Client: The target is the enamine deaminase RidA from Alphaproteobacteria: MPSKIDLLNPASLSPPTGYSHLAIVKAERQVHVSGQVAYDPMGKVVGEGDIAAQAEQVYANLAAALAAAGTDFTKVFKLVTYVVDLSTEKAVAVRKVRMKYLGDGPYPASTMVGVTALVDPRLLIEIEAIAALD

The starting design is a 72-residue minibinder: QEKKEIVIQKSEFEWLYQYLSDESKKKVQDFVSKNNIEVKLGKKSEADGGAEIYNALMDLIYDSVLEDLRNQ

Here is the predicted structure of the unmutated complex.
């Protein structure tokens, strides 16, 4: 059976800003993608000191993981983004990169938060995703 | 020359717009006028994220926001 993802923004909640408040999902299977960081396939840190470059690598890694599971970003219904020392500028930079992968939507249910550090101090951003499988 | 219609997701546009300076708003308006664009806010029923003019406009908006935030 094809999966179904209903993205909702009820009037009882604030107007969303580039995300959906709810994702209601019917899917036989789901892929839960472990948090991706700015490692290339050989494990080298990409874009040290450069959050936009790291976000590019992270989204490329998410795309690769989704493809390996037989799905893609159109089936992602939840993103969680962890940013070292989050600021508005960093949030905008990360969302600019997201545009390349999500385009004009649909926008999954989302969380973006600041953290003190990631497991490797050279890493600035980590993103986990959940997607539907048909 | 026919107008090019561009639909921007309302929630994304409103979030970005709050950070644009008056100078940057004029820059975006000039781009829109120079390229004969009609901007609409809403849901994109025929999502074609590959449109060159859409990508150029969104890049301008994002880059302007980033510059304005750095100058706060």
């Amino acid at each position: 059976m094809p999966s179904k993802i209903d993205l909702l923004n009820p009037a009882s909640l604030s107007p969303p800003t580039g995300y959906s408040h709810l994702a209601i999902v019917k899917a036989e299977r789901q892929v839960h993608v472990s948090g991706q960081v700015a490692y290339d396939p050989m494990g080298k840190v990409v874009g040290e000191g450069d959050i936009a470059a790291q976000a590019e690598q992270v989204y490329a890694n998410l795309a690769a993981a989704l493809a390996a599971a037989g799905t893609d970003f159109t089936k992602v219904f939840k993103l969680v983004t962890y940013v070292v020392d989050l600021s508005t500028e960093k949030a905008v930079a990360v969302r600019k990169v997201r545009m390349k992968y999500l385009g004009d939507g649909p926008y999954p249910a989302s969380t973006m938060v600041g953290v003190t550090a990631l497991v490797d101090p050279r890493l600035l951003i980590e993103i986990e995703a959940i997607a539907a499988l048909d | 020359q026919e107008k090019k219609e561009i639909v921007i997701q309302k929630s994304e546009f409103e979030w970005l717009y709050q950070y644009l300076s008056d100078e940057s708003k004029k820059k975006v308006q000039d781009f829109v006028s120079k390229n004969n664009i009609e901007v609409k806010l809403g849901k994109k029923s025929e999502a074609d994220g590959g449109a060159e003019i859409y990508n150029a406009l969104m890049d301008l908006i994002y880059d302007s926001v980033l510059e304005d935030l750095r100058n706060q």

Where does it sit?

Consultant: On the target's helical stretch from T88 to M99 and on loop residues P15 to Y19, G103, D104 and Y107. The binder's third helix lays M58, Y62, V65, L66 and L69 along that stretch, while its D63 and R70 form salt bridges with target K96 and E89. Binder W15 spans target T17 and the helix, and binder Q9, S11, E12 and K44 reach the loops. All structures and binding effects here are computed, and none has been tested experimentally.

Client: The start is our baseline. Does a candidate with E12D, Y62P and D63N enhance binding?

Consultant: No, predicted binding falls sharply. In the baseline, E12 hydrogen-bonds to target Y107, Y62 rests against target V92, R95, K96 and M99, and D63 pairs with target K96. The candidate cannot be placed reliably. Proline probably disrupts the helix as well as removing the aromatic ring, but the three mutations aren't separated.

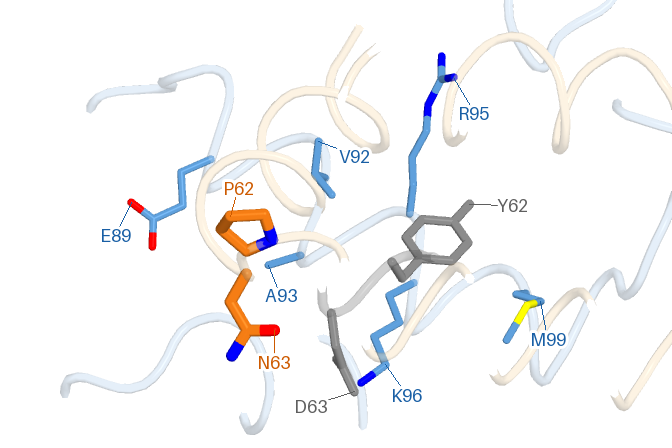
Y62P and D63N overlaid on the earlier pose, with old side chains gray, new ones orange, and target residues including V92, R95, K96 and M99 blue. Here and below, any dashes link polar atoms that lie close in one sampled model; some don't hold up in repeat predictions, and the text doesn't count them.

Client: Tighter or looser binding after Y54W?

Consultant: Neither, really, in the prediction. The tyrosine grazes target G103 and D104, whereas tryptophan settles against both and reaches M99. The extra contact brings no evident gain, so the baseline stays.

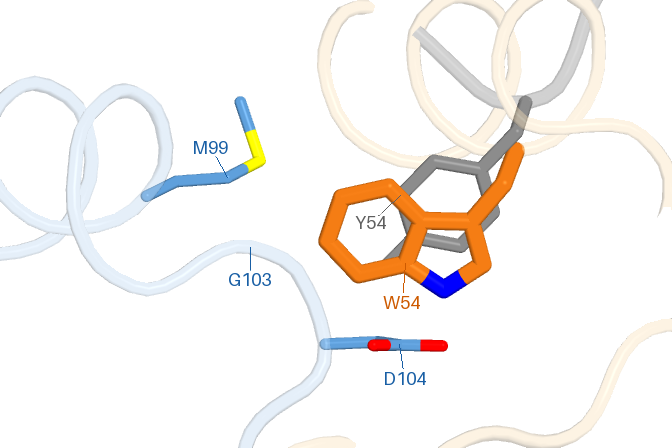
Y54W beside target M99, G103 and D104.

Client: Is E12I with D63E an upgrade or a downgrade?

Consultant: Neither; a predicted sideways move. Isoleucine gives up the hydrogen bond to target Y107 but still touches it, adding T17 and G18. E63 preserves the salt bridge to target K96, and binder W15 loses target A91. Gains and losses may cancel, and neither mutation is kept.

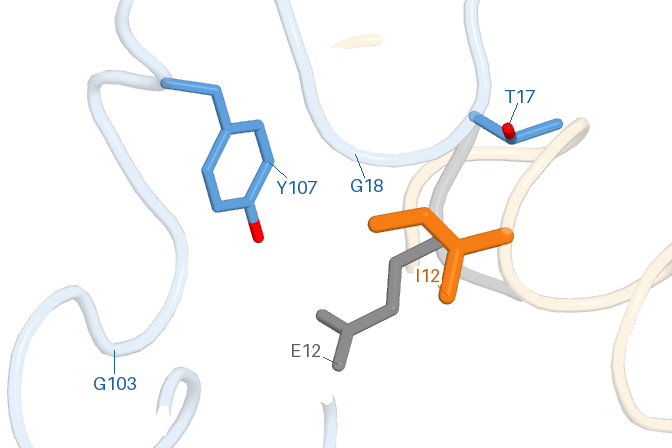
E12I among target T17, G18, G103 and Y107.

Client: Should the combination of E12L, S45A and Y62F be avoided?

Consultant: No, it boosts predicted binding and becomes the baseline. L12 trades target Y107 for T17 and G18. A45, in a loop, meets target D104 and Y107, where serine had no lasting contact. F62 keeps all the tyrosine's partners, suggesting the hydroxyl is dispensable.

Binder Q9 also gains target P16 and a hydrogen bond to the G18 backbone. Target D104 loses its salt bridge with binder K44 but hydrogen-bonds to the backbone of binder A47. No single mutation can take the credit.

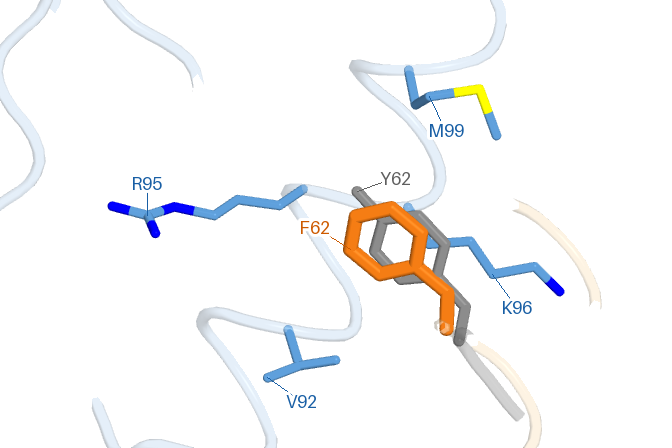
Y62F against target V92, R95, K96 and M99.

Client: Rank K3P, L12E and Y54W together against the baseline: which binds more strongly?

Consultant: The baseline is predicted to, and it stays. Position 3 remains off the interface, E12 touches target T17 and G18 as leucine does, and W54 gains target M99 but loses the tyrosine's hydrogen bond to Y107. Binder A47 also loses packing against target D104. A charge at 12 may suit this spot poorly, though the cause isn't isolated.

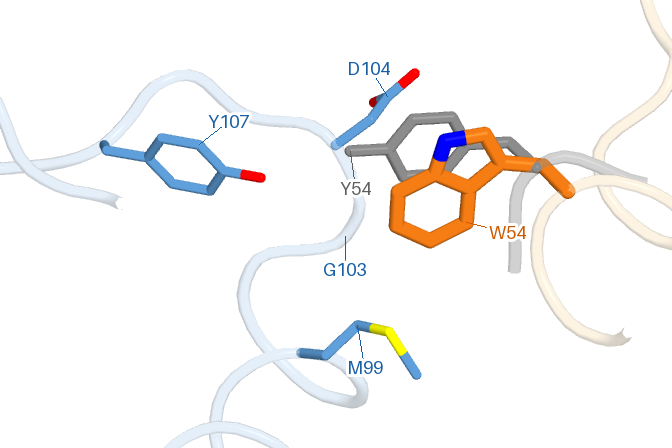
Y54W with target M99, G103, D104 and Y107.

Client: Does Q9I with F62E enhance binding?

Consultant: No, modeled binding is far weaker, with no dependable pose. Isoleucine cannot make Q9's side-chain hydrogen bond to target G18, and glutamate puts a charge where the ring covers target V92 and M99. Either could be responsible, and both are dropped.

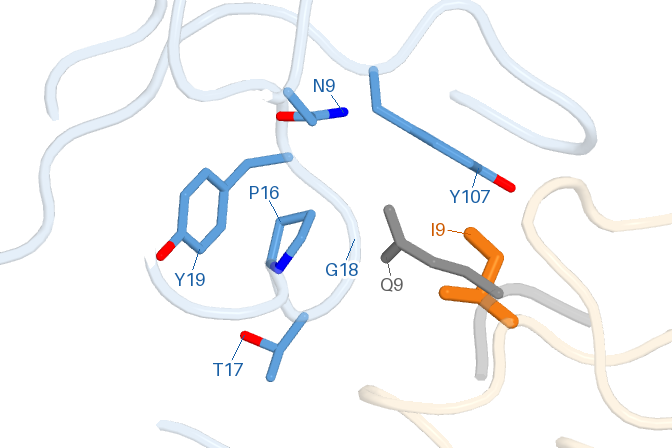
Q9I near target P16, G18 and Y107.

Client: Tighter or looser after L16G and A47M?

Consultant: Much looser by prediction, and the candidate's placement is uncertain. L16 only brushes target V92, but glycine may destabilize the binder's first helix. A47 lies against target D104, where methionine may be too bulky. The baseline holds.

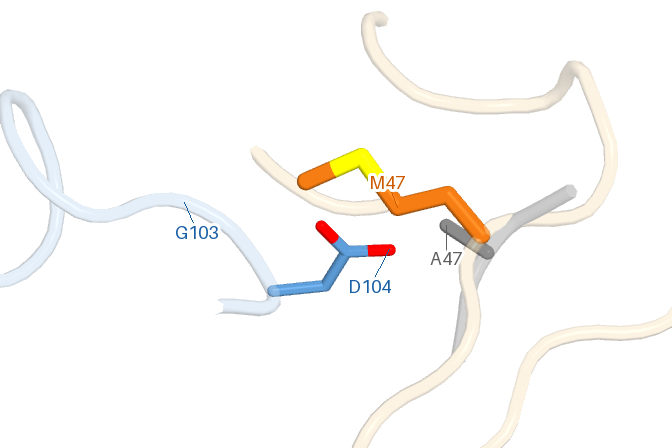
A47M beside target G103 and D104.

Client: Is K26Q an upgrade or a downgrade?

Consultant: Neither; computed binding is about the same. Both side chains, on the second helix, stay clear of the target. A salt bridge appears between binder D59 and target K96 without apparent benefit, and the mutation isn't kept.

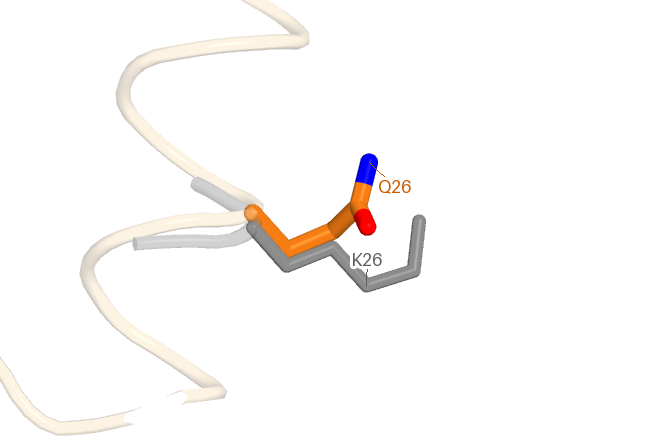
K26Q, with no target residue near enough to show.

Client: Should K34E be avoided?

Consultant: Not necessarily; it's predicted to be neutral. This second-helix position makes no regular target contact with either charge, which probably explains the tolerance. The baseline is unchanged.

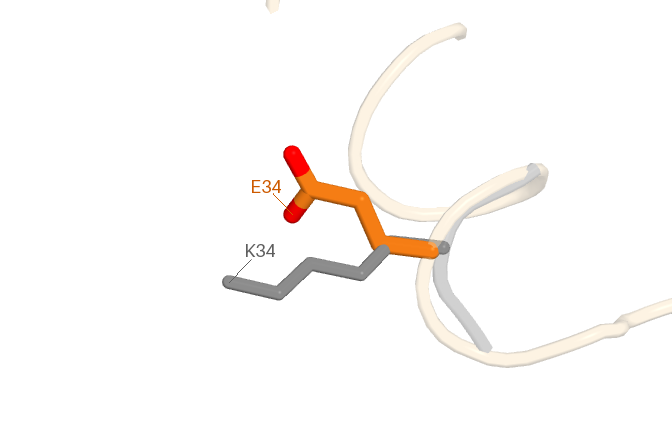
K34E, with no target residue close by.

Client: Rank L69R against the baseline: which is stronger?

Consultant: The baseline, by a wide predicted margin, so leucine stays. L69 lies against target T88 and E89. Arginine keeps only T88, and neighboring binder R70 stops packing against E89. A positive charge near glutamate might look attractive, but this spot seems to prefer a compact nonpolar side chain.

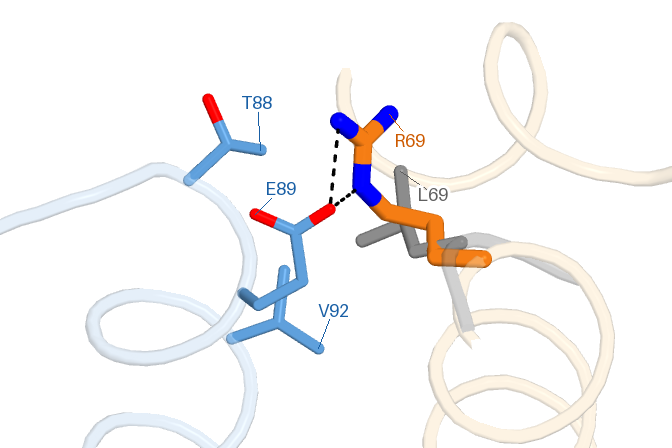
L69R beside target T88, E89 and V92.

Client: Does the candidate with Q9E, Y54R and F62L enhance binding?

Consultant: No, it greatly reduces predicted binding and is set aside. E9 keeps target P16 and G18 but loses Y107. R54 forms a salt bridge with target D104 while giving up G103 and Y107. L62 retains only target K96, and binder A45 and A47 lose loop contacts. The new salt bridge apparently cannot offset so much lost packing.

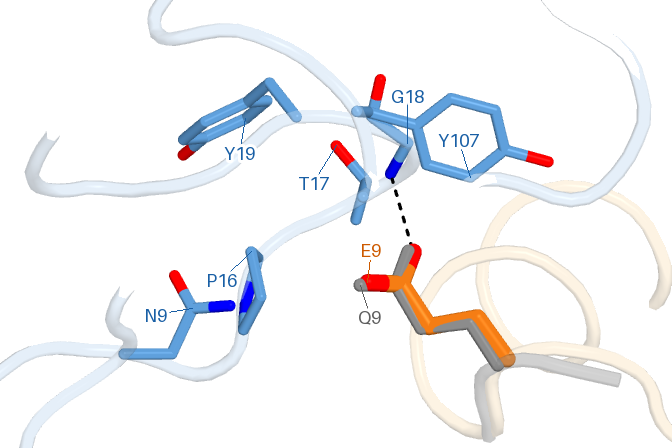
Q9E near target P16, G18 and Y107.

Client: Tighter or looser with S11I and F62Q?

Consultant: Far looser in the model, with no trustworthy pose, so neither is kept. S11 touches target P15 and hydrogen-bonds to the P16 backbone, and isoleucine lacks its hydroxyl. Glutamine replaces F62's broad ring with a flexible polar group. Both losses are plausible causes.

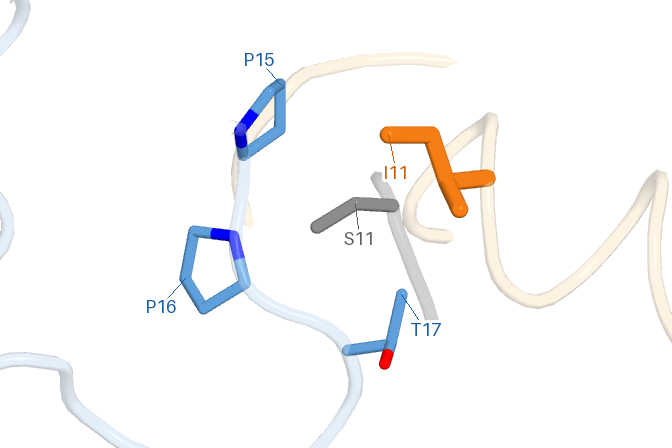
S11I beside target P15, P16 and T17.

Client: Are E46A, M58Y and F62L together an upgrade or a downgrade?

Consultant: A large predicted downgrade, leaving the baseline in place. A46 loses a faint contact with target D104, Y58 still meets target M99, and binder Q9 loses target Y107. L62 again lets go of target V92, R95 and M99. That repetition suggests the ring matters, although F62L comes with other mutations both times.

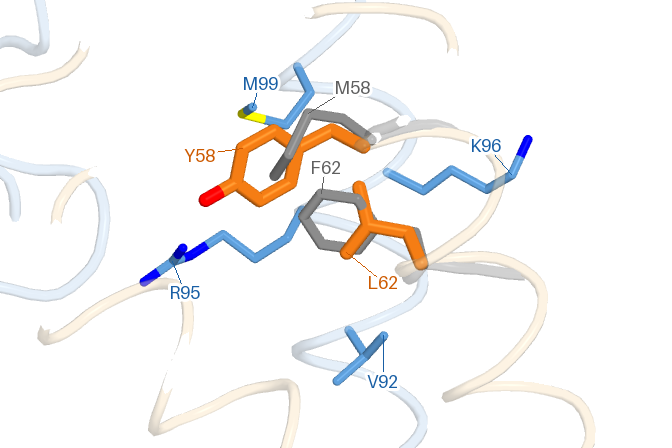
F62L and M58Y against target V92, R95, K96 and M99.

Client: Should G50Y be avoided?

Consultant: No, it improves predicted binding and joins the baseline. Neither glycine nor tyrosine makes sustained target contact here, and binder L69 loses target T88, so the contacts don't explain the gain. An effect on the binder's own loop is one possibility.

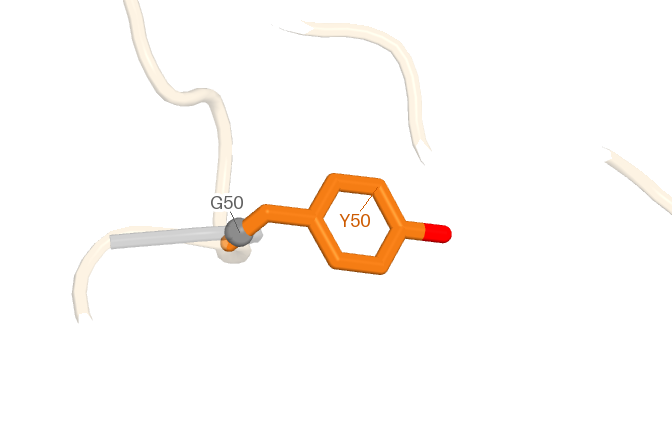
G50Y, with no target residue within drawing range.

Client: How does Q9R rank against this baseline?

Consultant: The baseline is expected to bind more strongly, and it stays. Arginine leaves target P16, G18 and Y107, instead hydrogen-bonding to the backbones of D104 and G105 and touching P106. Binder S11 and L12 also lose contacts with target P15 to T17. Despite gains elsewhere, releasing that loop appears costly.

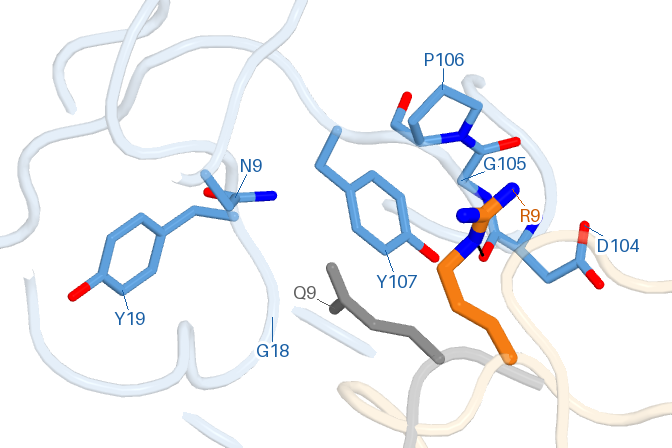
Q9R among target G18, D104, G105, P106 and Y107.

Client: Does V65A enhance binding?

Consultant: No, predicted binding is essentially unaltered. Alanine scarcely reaches target V92, which valine contacts well. Small adjustments, such as binder W15 meeting target A91, may compensate. Valine is retained, but it looks nonessential.

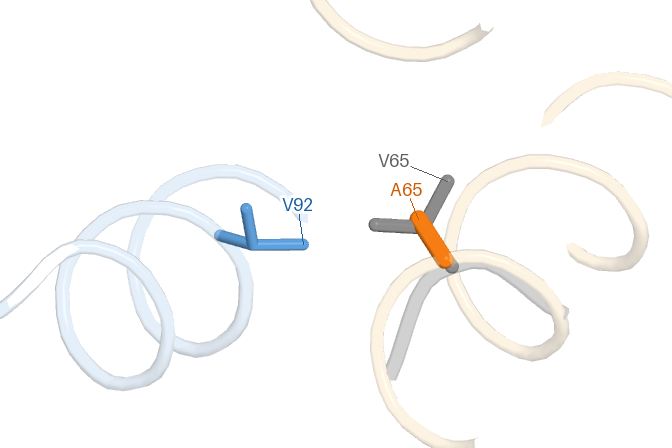
V65A beside target V92.

Client: Tighter or looser after E38K, G49P and R70K?

Consultant: Much looser, as modeled, so none is kept. Positions 38 and 49 remain off the target. K70 touches target E89 but lacks arginine's salt bridge. Binder A45 loses target D104 and Y107, and although binder K44 regains its bridge, binder D48 brings a like charge close to D104. Proline may reshape that loop, but its share of the loss is unknown.

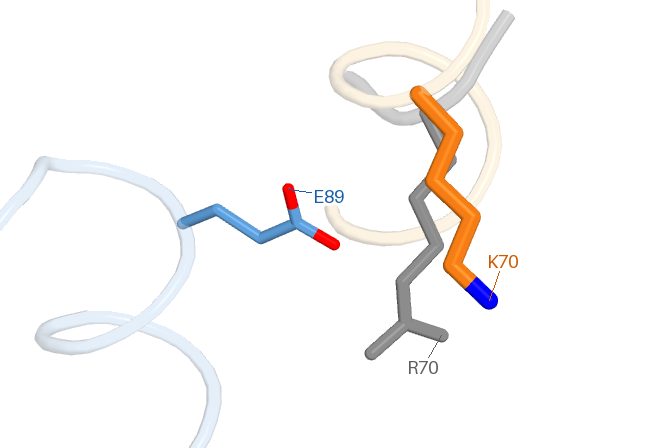
R70K beside target E89.

Client: Is D63E alone an upgrade or a downgrade?

Consultant: Neither; the prediction is level. The longer side chain keeps the salt bridge to target K96 and adds some packing against it. Either acid seems adequate, and aspartate stays.

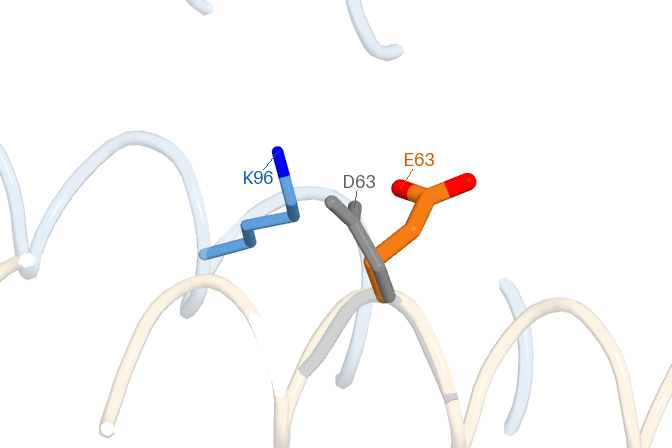
D63E beside target K96.

Client: Should E46K with Y54W be avoided?

Consultant: No, the pair boosts predicted binding and is carried forward. K46, like the glutamate, only skims target D104. W54 keeps target G103 and D104 and exchanges the Y107 hydrogen bond for contact with M99, while binder L69 regains target T88. Replacing a negative charge near D104 may help. Y54W alone is neutral in the starting design, but the background differs here, so the credit belongs to the pair.

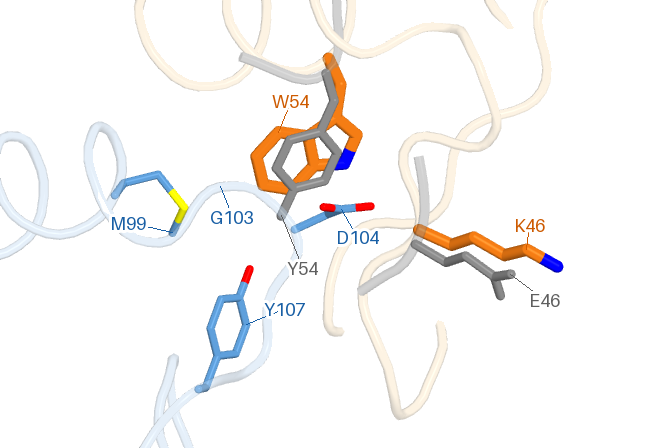
Y54W and E46K with target M99, G103, D104 and Y107.

Client: Which design is best overall?

Consultant: The one carrying E12L, S45A, E46K, G50Y, Y54W and Y62F. Its predicted binding is far better than the start's, and its interface is modeled with confidence: QEKKEIVIQKSLFEWLYQYLSDESKKKVQDFVSKNNIEVKLGKKAKADGYAEIWNALMDLIFDSVLEDLRNQ

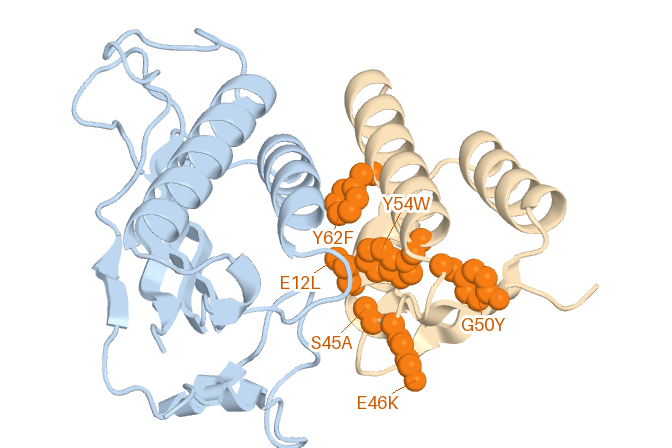
The final complex, with the target pale blue, the binder pale orange and side chains that differ from the start as orange spheres.

Client: What does this target want from a binder?

Consultant: The predictions favor a nonpolar face over the target's helix. At its center is an aromatic ring at binder position 62, covering target V92, R95, K96 and M99. Binder W15, Y19, M58, L66 and L69 extend that face, and position 65 tolerates alanine. Alongside, the favored designs pair an acid at 63 with target K96 and arginine at 70 with target E89.

They also hold both loops. Binder Q9 and S11 offer hydrogen bonds to the target backbone at G18 and P16, with binder L12 against target T17. Small alanines at 45 and 47 fit beside target D104, and binder W54 spans from there to target M99. Tyrosine at 50 is favored for unclear reasons, and lysine at 46 in company with W54.

The predictions argue directly against arginine at 9 or 69. With less certainty, because the mutations come in groups, they discourage losing the ring at 62, putting proline or glycine into the contacting helices, and crowding or stiffening the binder loop at 47 and 49.